The target is RNA 2',3'-cyclic phosphodiesterase from a Bacteroidales bacterium.

Target sequence: MSDLLRTFIAFKIKPESELLKILSLFKQELNGENIKWMDPGNMHLTLKFLGDTLPGQVSLIRTVLERVAGTFPVISFKLNGVGYFQRGRFPNVIFIKADNSELLCKLAEELDNQLQEFGFPKEQKRFNPHLTIGRIKYLNDKFEFKRLVESYKNYQFQKEICREIIFYRSILKPQGAEYKSLAQFELR

Starting minibinder sequence: MSKEKKDEILEVFAEFAKKYPKQYKKLMEDVSEEGVEDIEELYEFVKKKYKKKGNKFIYILYKLLKKL

Structure prediction before any mutation:
């Protein structure tokens, strides 16, 4: 009996020294808050979340990814600026923005279009390329959190060159999510 | 297998999924039991089901694939 996989498509990001330094600063400044910080080894920019995936769909997904990746050039963008998403009035994700990202948006749209043909509905929200650095469970002091984030809203972290996209499986573990690469596909 | 052939096979499966969504889902469940890794193996799985007197939807799918 085959269980459903949880899958997504992403660009892997290796944090450089400046990002690691600021991440350490944020962990220290926000140590009184309930934030689950992303492991640097798991950092990525999600292009398409697929969610529940039958193992039998994997070969078709891989073929779509190979085709789409082969039609896009290598993509340059910048990681700069800290932001957050909210659910209602509650901040729930702290992230770094992906700037100069028009080609990333086009890549995400093409993945969305082609994968819908195989049972993966199109995303309703506009694609907002970003690097999640933490998931917020609870904030005791929302004002100070927002002030800290605002002070880094234009901070320059690192330049990225997307040369491949990765087809990931997410496995929930007691200690957090583990990401396993099912396949990788080079851009042109 | 050429990129062109892979694209053609992909389009056949896309059309099958559109026309026969329940049968497509059932096929993907069956494929899940077999450890298929790539589109060549998926093609061979469908061919194998056709030869083992698959249902009418397998016949439809394989006939489209065969034309490629």
């Amino acid at each position: 009996m085959s269980d459903l996989l949880r899958t997504f498509i992403a660009f892997k990001i290796k944090p450089e020294s400046e990002l690691l330094k600021i991440l350490s600063l944020f962990k220290q400044e926000l140590n009184g808050e309930n934030i689950k910080w992303m492991d640097p080894g798991n950092m990525h920019l999600t292009l398409k979340f697929l969610g529940d995936t039958l193992p039998g769909q994997v070969s078709l997904i891989r073929t779509v990814l190979e085709r789409v990746a082969g039609t896009f050039p290598v993509i340059s963008f910048k990681l700069n600026g800290v932001g957050y998403f909210q659910r209602g009035r509650f901040p729930n994700v702290i992230f770094i923005k992906a700037d100069n990202s028009e080609l990333l948006c086009k890549l995400a749209e093409e993945l969305d279009n082609q994968l819908q043909e195989f049972g993966f509905p199109k995303e309703q929200k506009r694609f907002n390329p970003h690097l999640t650095i933490g998931r917020i469970k609870y904030l005791n002091d929302k004002f100070e959190f927002k002030r800290l984030v605002e002070s880094y809203k234009n901070y320059q972290f690192q330049k990225e060159i997307c040369r491949e996209i990765i087809f990931y499986r997410s496995i929930l573990k007691p200690q957090g999510a583990e990401y396993k690469s099912l396949a990788q596909f080079e851009l042109r | 297998m050429s990129k062109e052939k892979k694209d053609e096979i992909l389009e056949v499966f896309a059309e099958f999924a559109k026309k026969y969504p329940k049968q497509y889902k059932k096929l993907m469940e069956d494929v899940s039991e077999e450890g298929v890794e790539d589109i060549e193996e998926l093609y061979e799985f469908v061919k194998k089901k056709y030869k083992k007197k698959g249902n009418k939807f397998i016949y439809i799918l394989y006939k489209l694939l065969k034309k490629l």

All structures and binding effects described here are predicted by computation, not measured in a laboratory.

## Design 1

Binder Tyr24 lies against target Leu60 and Phe118 and hydrogen-bonds to the Phe118 backbone. Binder Asp7 grazes target Arg67, and binder Glu33 grazes target Met1 and Ser2. In the model, do Asp7Glu, Tyr24Trp and Glu33Leu together tighten or loosen the complex?

They greatly loosen the modelled complex, so the starting sequence remains the working design. The mutant cannot be placed reliably on the target. Losing the tyrosine hydroxyl and enlarging the ring is a plausible cause, but no mutation is isolated.

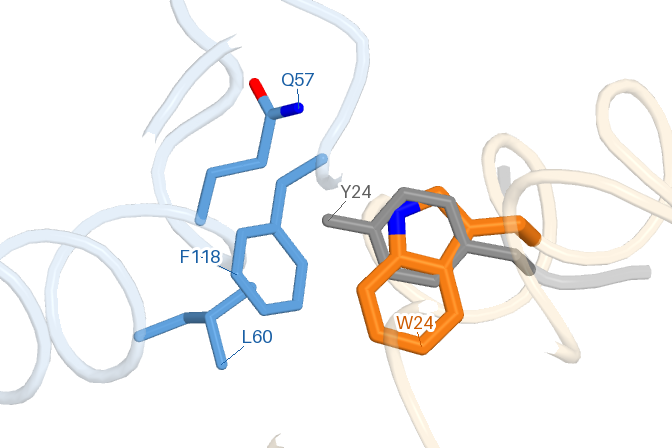
Tyr24Trp, with the old side chain in gray, the new one in orange, and target Gln57, Leu60 and Phe118 in blue. In every panel, a dashed line is a polar contact in that particular model; only those that persist from model to model count as bonds in the text.

## Design 2

Binder Leu10 nestles among target Leu60, Thr63, Val64, Arg67 and Phe118. Binder Phe13 and Met28 also meet target Leu60, and the methionine reaches target Gln57. Are Leu10Tyr, Phe13Met and Met28Lys together likely to harm binding?

Yes, they are predicted to be very harmful. No dependable binding arrangement emerges. All three positions surround target Leu60, so the combination may spoil a nonpolar cluster by reshaping it and adding polar groups.

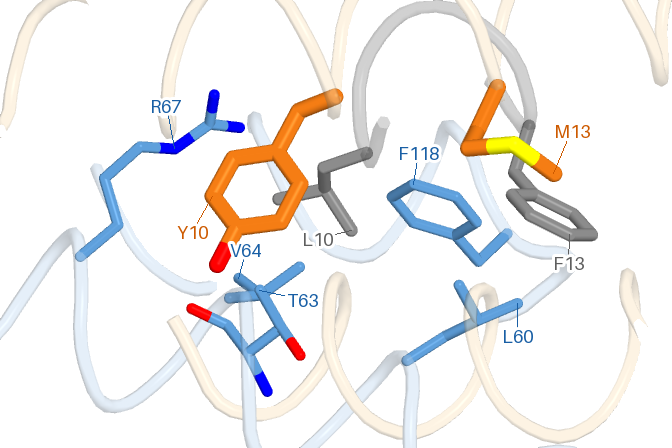
Leu10Tyr and Phe13Met, overlaid on the working design's pose, with target Leu60, Val64 and Phe118.

## Design 3

Leu10Met changes only the first-helix leucine that sits against target Leu60, Thr63, Val64, Arg67 and Phe118. In which direction does it shift predicted affinity?

Downward; affinity likely drops. The model gives no trustworthy contacts for the methionine. Since both residues are nonpolar and similar in size, this patch probably prefers leucine's branched shape to a more flexible chain.

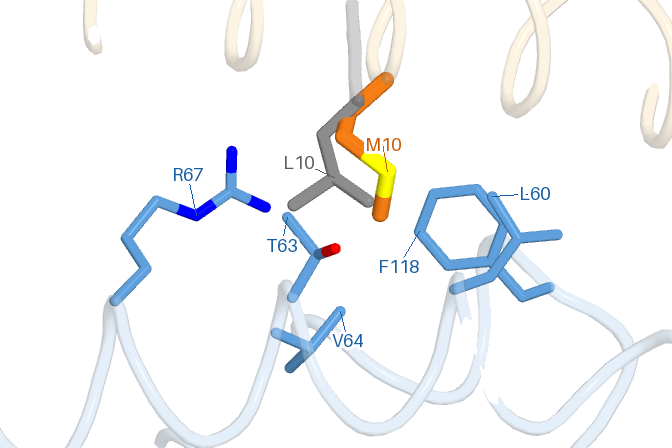
Leu10Met among target Leu60, Thr63, Val64, Arg67 and Phe118.

## Design 4

Binder Leu10 occupies the patch around target Leu60 and Val64. One turn along, binder Ala14 meets target Glu117 and Phe118, while Val31 in the binder's second helix rests on target Gly56. Weaker or stronger: the binder with Leu10Tyr, Ala14Arg and Val31Gln?

Much weaker, by prediction. Where it would sit is uncertain. Each mutation puts a larger, more polar side chain at a close contact, so crowding is a reasonable guess, though the blame cannot be divided.

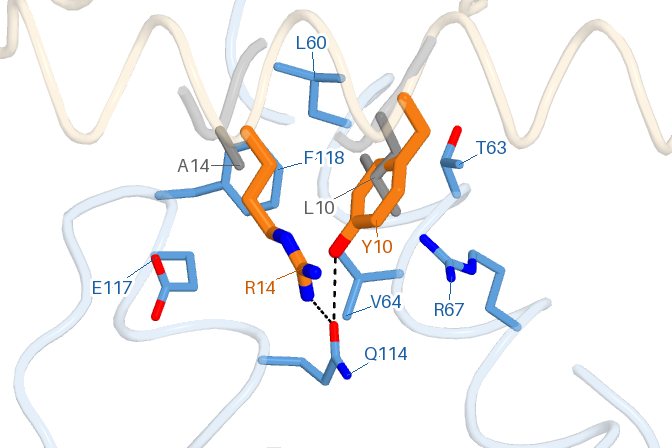
Leu10Tyr and Ala14Arg near target Leu60, Val64, Glu117 and Phe118.

## Design 5

Ile39, in the binder's third helix, leans on target Thr63. Does Ile39Val tighten or loosen the modelled complex?

It loosens the modelled complex sharply. The binder no longer has a well-defined placement. Valine is just one carbon smaller, which suggests that isoleucine's full reach is needed, either to meet target Thr63 or to brace the binder's own helices.

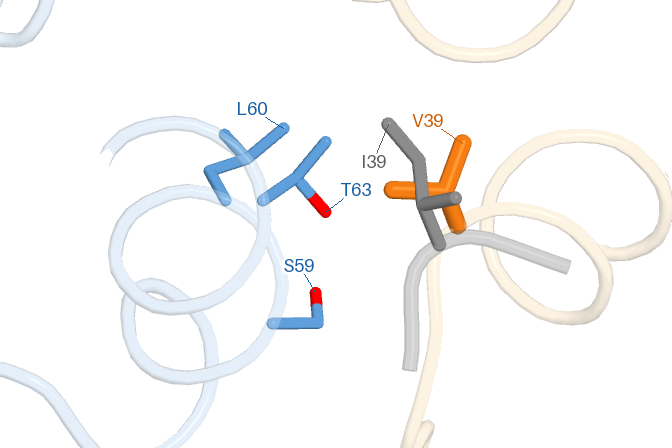
Ile39Val beside target Ser59, Leu60 and Thr63.

## Design 6

Binder Asp38, in the loop before the third helix, only brushes target Ser59. Is Asp38Asn likely to harm binding?

No, it is predicted to help, and this becomes the working design. Asparagine makes the same faint contact with target Ser59, so contacts do not explain the gain. Removing a negative charge while keeping the shape may suit this location.

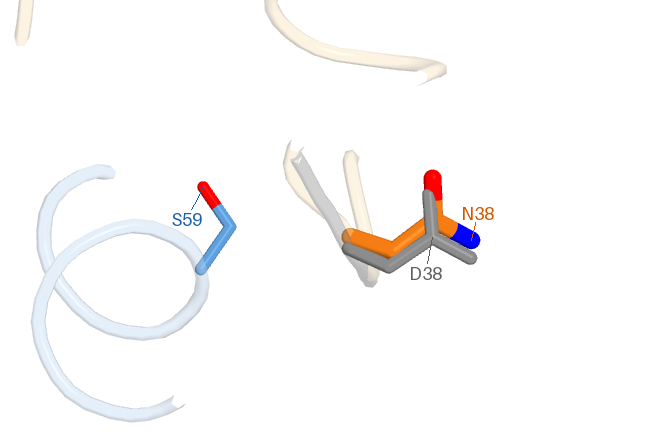
Asp38Asn next to target Ser59.

## Design 7

Glu11, in the binder's first helix, forms a salt bridge with target Arg67 but also lies near the like charge of target Glu117. Predict the direction in which Glu11Tyr shifts affinity.

Downward; computed affinity drops, and the mutation is set aside. Tyrosine finds no lasting partner on the target. Binder Asp7 also loses contact with target Arg67, binder Leu10 parts from target Leu60, and binder Ser32 loses its backbone hydrogen bond to target Ser2. The salt bridge apparently matters more than relief from the nearby repulsion.

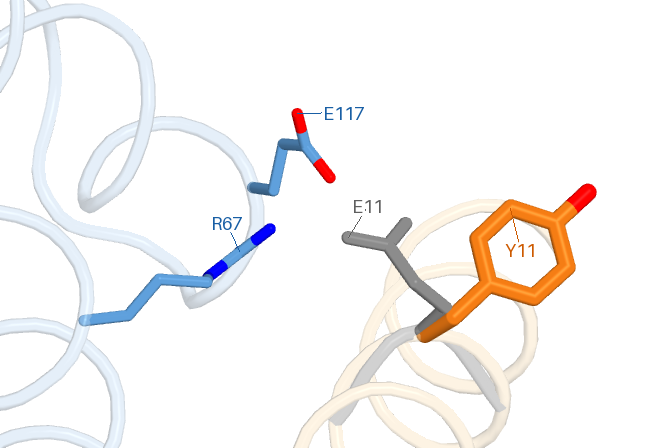
Glu11Tyr with target Arg67 and Glu117.

## Design 8

In the working design, Asp7 of the first helix rests against target Arg67. Weaker or stronger: the binder with Asp7Phe?

Much stronger in the prediction, so Asp7Phe joins Asp38Asn in the working design. The ring spreads across target Thr63, Glu66 and Arg67. Even polar and charged side chains have nonpolar carbons, and phenylalanine probably covers these better than a short aspartate can. Removing a negative charge near target Glu66 may also help.

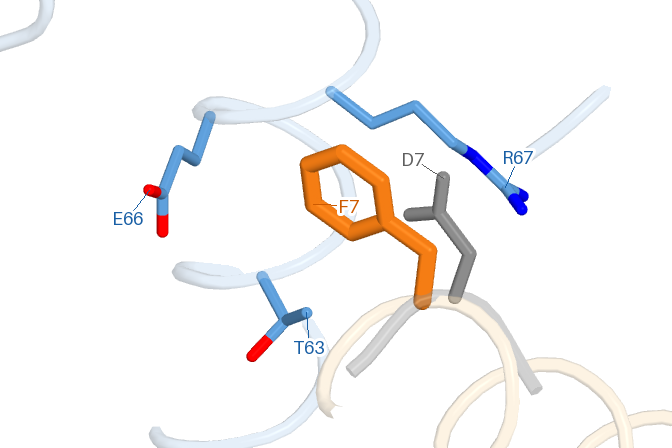
Asp7Phe with target Thr63, Glu66 and Arg67.

## Design 9

Binder Leu10 now touches target Leu60, Thr63, Val64 and Phe118. Binder Glu11 pairs with target Arg67, and binder Ala14 abuts target Glu117 and Phe118. In the model, do Leu10Asn, Glu11Asp and Ala14Met tighten or loosen the complex?

They loosen the modelled complex severely and are not kept. No reliable contacts can be read. A polar asparagine in the nonpolar patch, or a long methionine in alanine's small space, could be responsible, but this design cannot separate the three mutations.

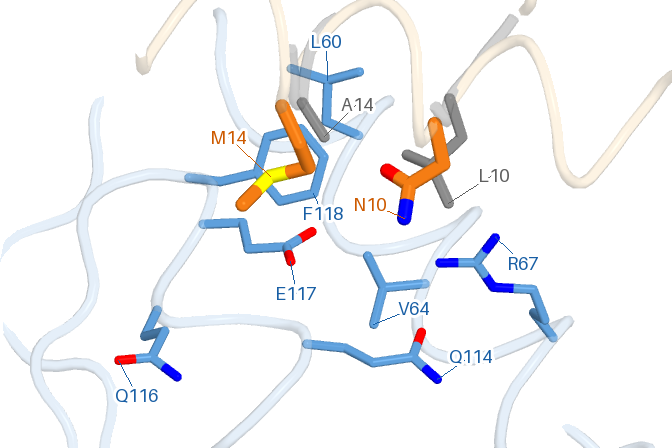
Leu10Asn and Ala14Met, overlaid on the working design's pose, with target Leu60, Val64, Glu117 and Phe118.

## Design 10

Binder Leu10 and Phe13 both press on target Leu60. Binder Ser32 touches target Pro55 and makes hydrogen bonds with target Ser2 and the Gly56 backbone. Are Leu10Trp, Phe13Met and Ser32Trp together likely to harm binding?

Yes, the predicted harm is large. The model cannot dock this design with any certainty. Two tryptophans may be too bulky for these sites, and the serine hydroxyl is lost as well, though no single cause is established.

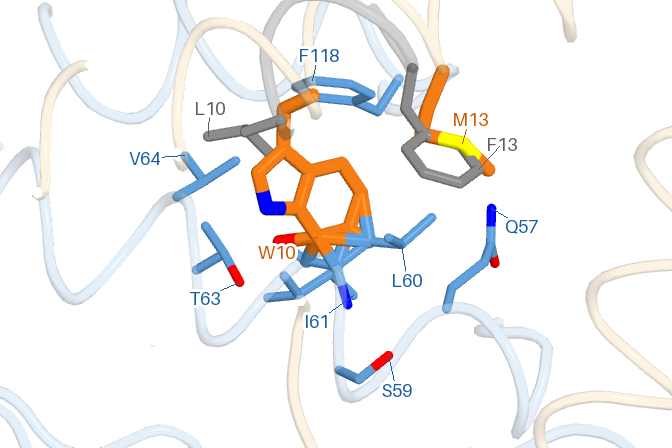
Leu10Trp and Phe13Met near target Leu60, Thr63, Val64 and Phe118.

## Design 11

Val36, in the binder's loop, makes glancing contact with target Ser59. Which way does Val36Ile shift predicted affinity?

Neither way; affinity is likely about unchanged, and the working design keeps valine. Isoleucine skims target Pro55 and Ser59, and binder Glu33 gains a contact with target Met1. These additions are presumably too peripheral to matter.

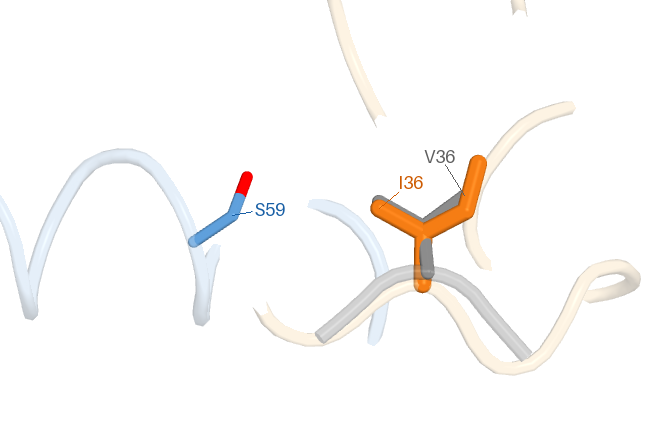
Val36Ile beside target Ser59.

## Design 12

With Phe7 now a helical turn away, binder Glu11 still pairs with target Arg67, close to target Glu117. Weaker or stronger: the binder with Glu11Tyr in this setting?

Weaker again, the model predicts. Tyrosine once more holds no consistent target contact. This time no other contacts are lost, which strengthens the inference that the salt bridge itself is valuable.

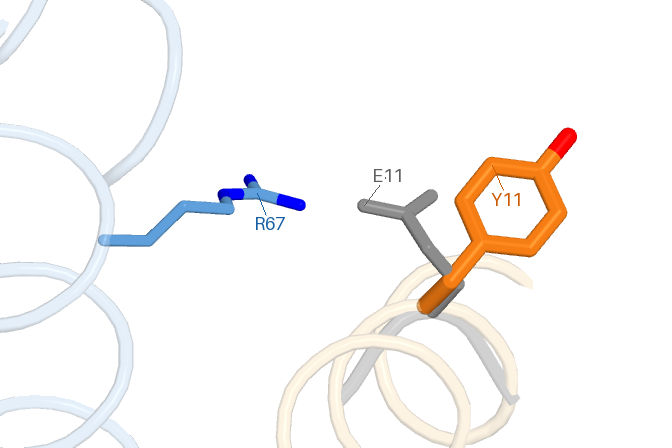
Glu11Tyr beside target Arg67.

## Design 13

Binder Asn38 lightly touches target Ser59. Does Asn38Asp, which restores the starting residue, tighten or loosen the modelled complex?

It loosens the modelled complex, so asparagine stays. Aspartate touches target Ser59 just as lightly, leaving the contacts uninformative. Still, the reversal agrees with Design 6: the neutral amide is favored with or without binder Phe7.

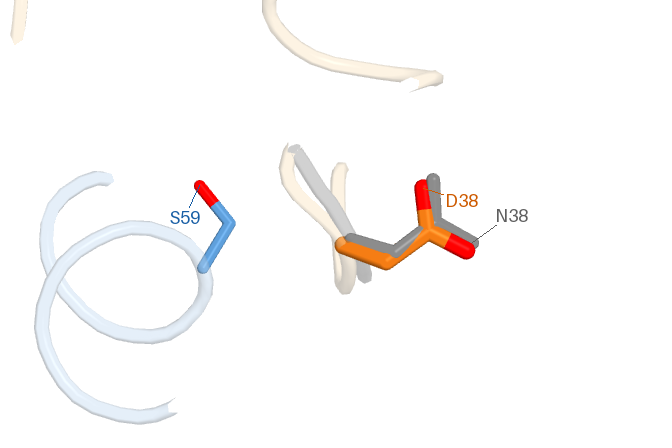
Asn38Asp next to target Ser59.

## Design 14

Binder Lys6 and Glu11 form salt bridges with target Glu66 and Arg67, respectively, and the backbone of binder Glu37 hydrogen-bonds to target Arg62. Are Lys6Arg, Glu11Asp and Glu37Thr together likely to harm binding?

No, they are predicted to be beneficial, and all three enter the working design. Both salt bridges and the backbone hydrogen bond persist, while the shorter Asp11 no longer puts its charge close to target Glu117. Reduced repulsion may contribute, but the credit belongs to the set. Glu11Asp also appears in Design 9, so the loss there more likely stems from its companions.

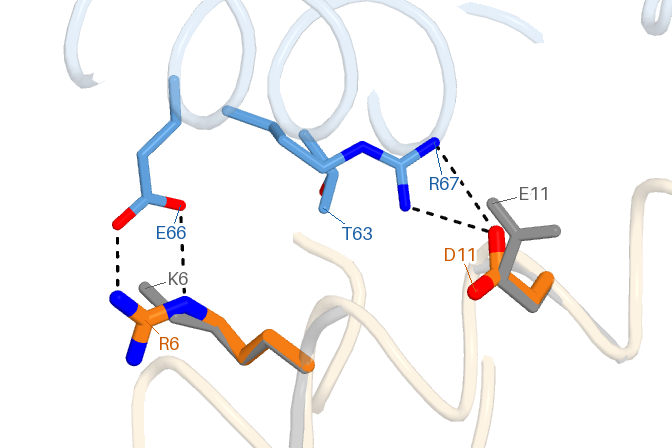
Lys6Arg and Glu11Asp with target Thr63, Glu66 and Arg67.

## Design 15

Glu33, in the binder's second helix, now hydrogen-bonds to target Ser2. Predict the direction in which Glu33Gln shifts affinity.

Neither direction; computed affinity stays about the same, and glutamate is retained. Glutamine keeps the hydrogen bond, suggesting that this contact does not need a charge.

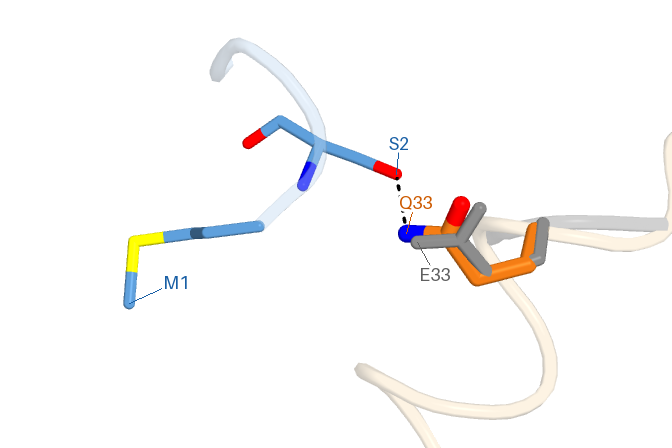
Glu33Gln near target Met1 and Ser2.

## What the target favors

The best design overall is Design 14, which carries Lys6Arg, Asp7Phe, Glu11Asp, Glu37Thr and Asp38Asn. It is predicted to bind far better than the starting design, and its interface is modelled with confidence.

Final sequence: MSKEKRFEILDVFAEFAKKYPKQYKKLMEDVSEEGVTNIEELYEFVKKKYKKKGNKFIYILYKLLKKL

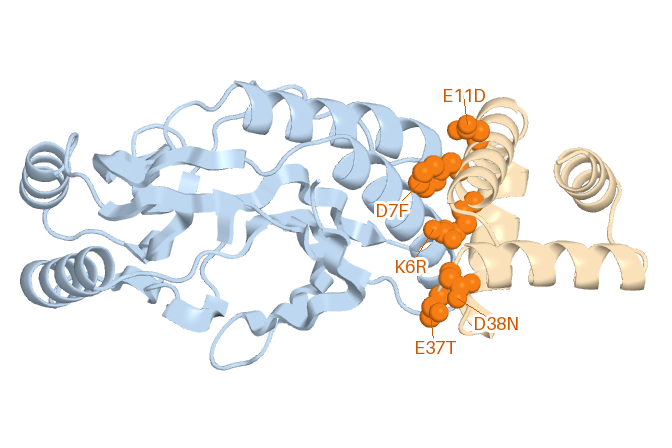
The whole final complex, with the target in pale blue, the binder in pale orange, and side chains that differ from the start as orange spheres.

The predictions favor a closely fitted nonpolar core over target Leu60, Thr63, Val64 and Phe118. Binder position 10 does best with leucine and position 39 with isoleucine, since even conservative replacements lower predicted affinity. Binder Phe13, Ala14, Tyr24, Met28 and Leu42 complete this core, and binder Val31 and Ser32 meet target Gly56, although none of these is tested alone. Phenylalanine at binder position 7 extends the packing across target Thr63, Glu66 and Arg67 and gives the largest predicted gain.

Around the core, the predictions favor an acidic residue at binder position 11 facing target Arg67, and neutral asparagine at binder position 38. The best design also keeps a basic residue at position 6 facing target Glu66, with binder Arg6, Asp11 and Thr37 supported only as a group. Binder positions 33 and 36 tolerate the conservative mutations tried. The predictions argue against giving up the salt bridge to target Arg67, shortening binder Ile39, restoring binder Asp38, or combining bulkier or more polar replacements in the core.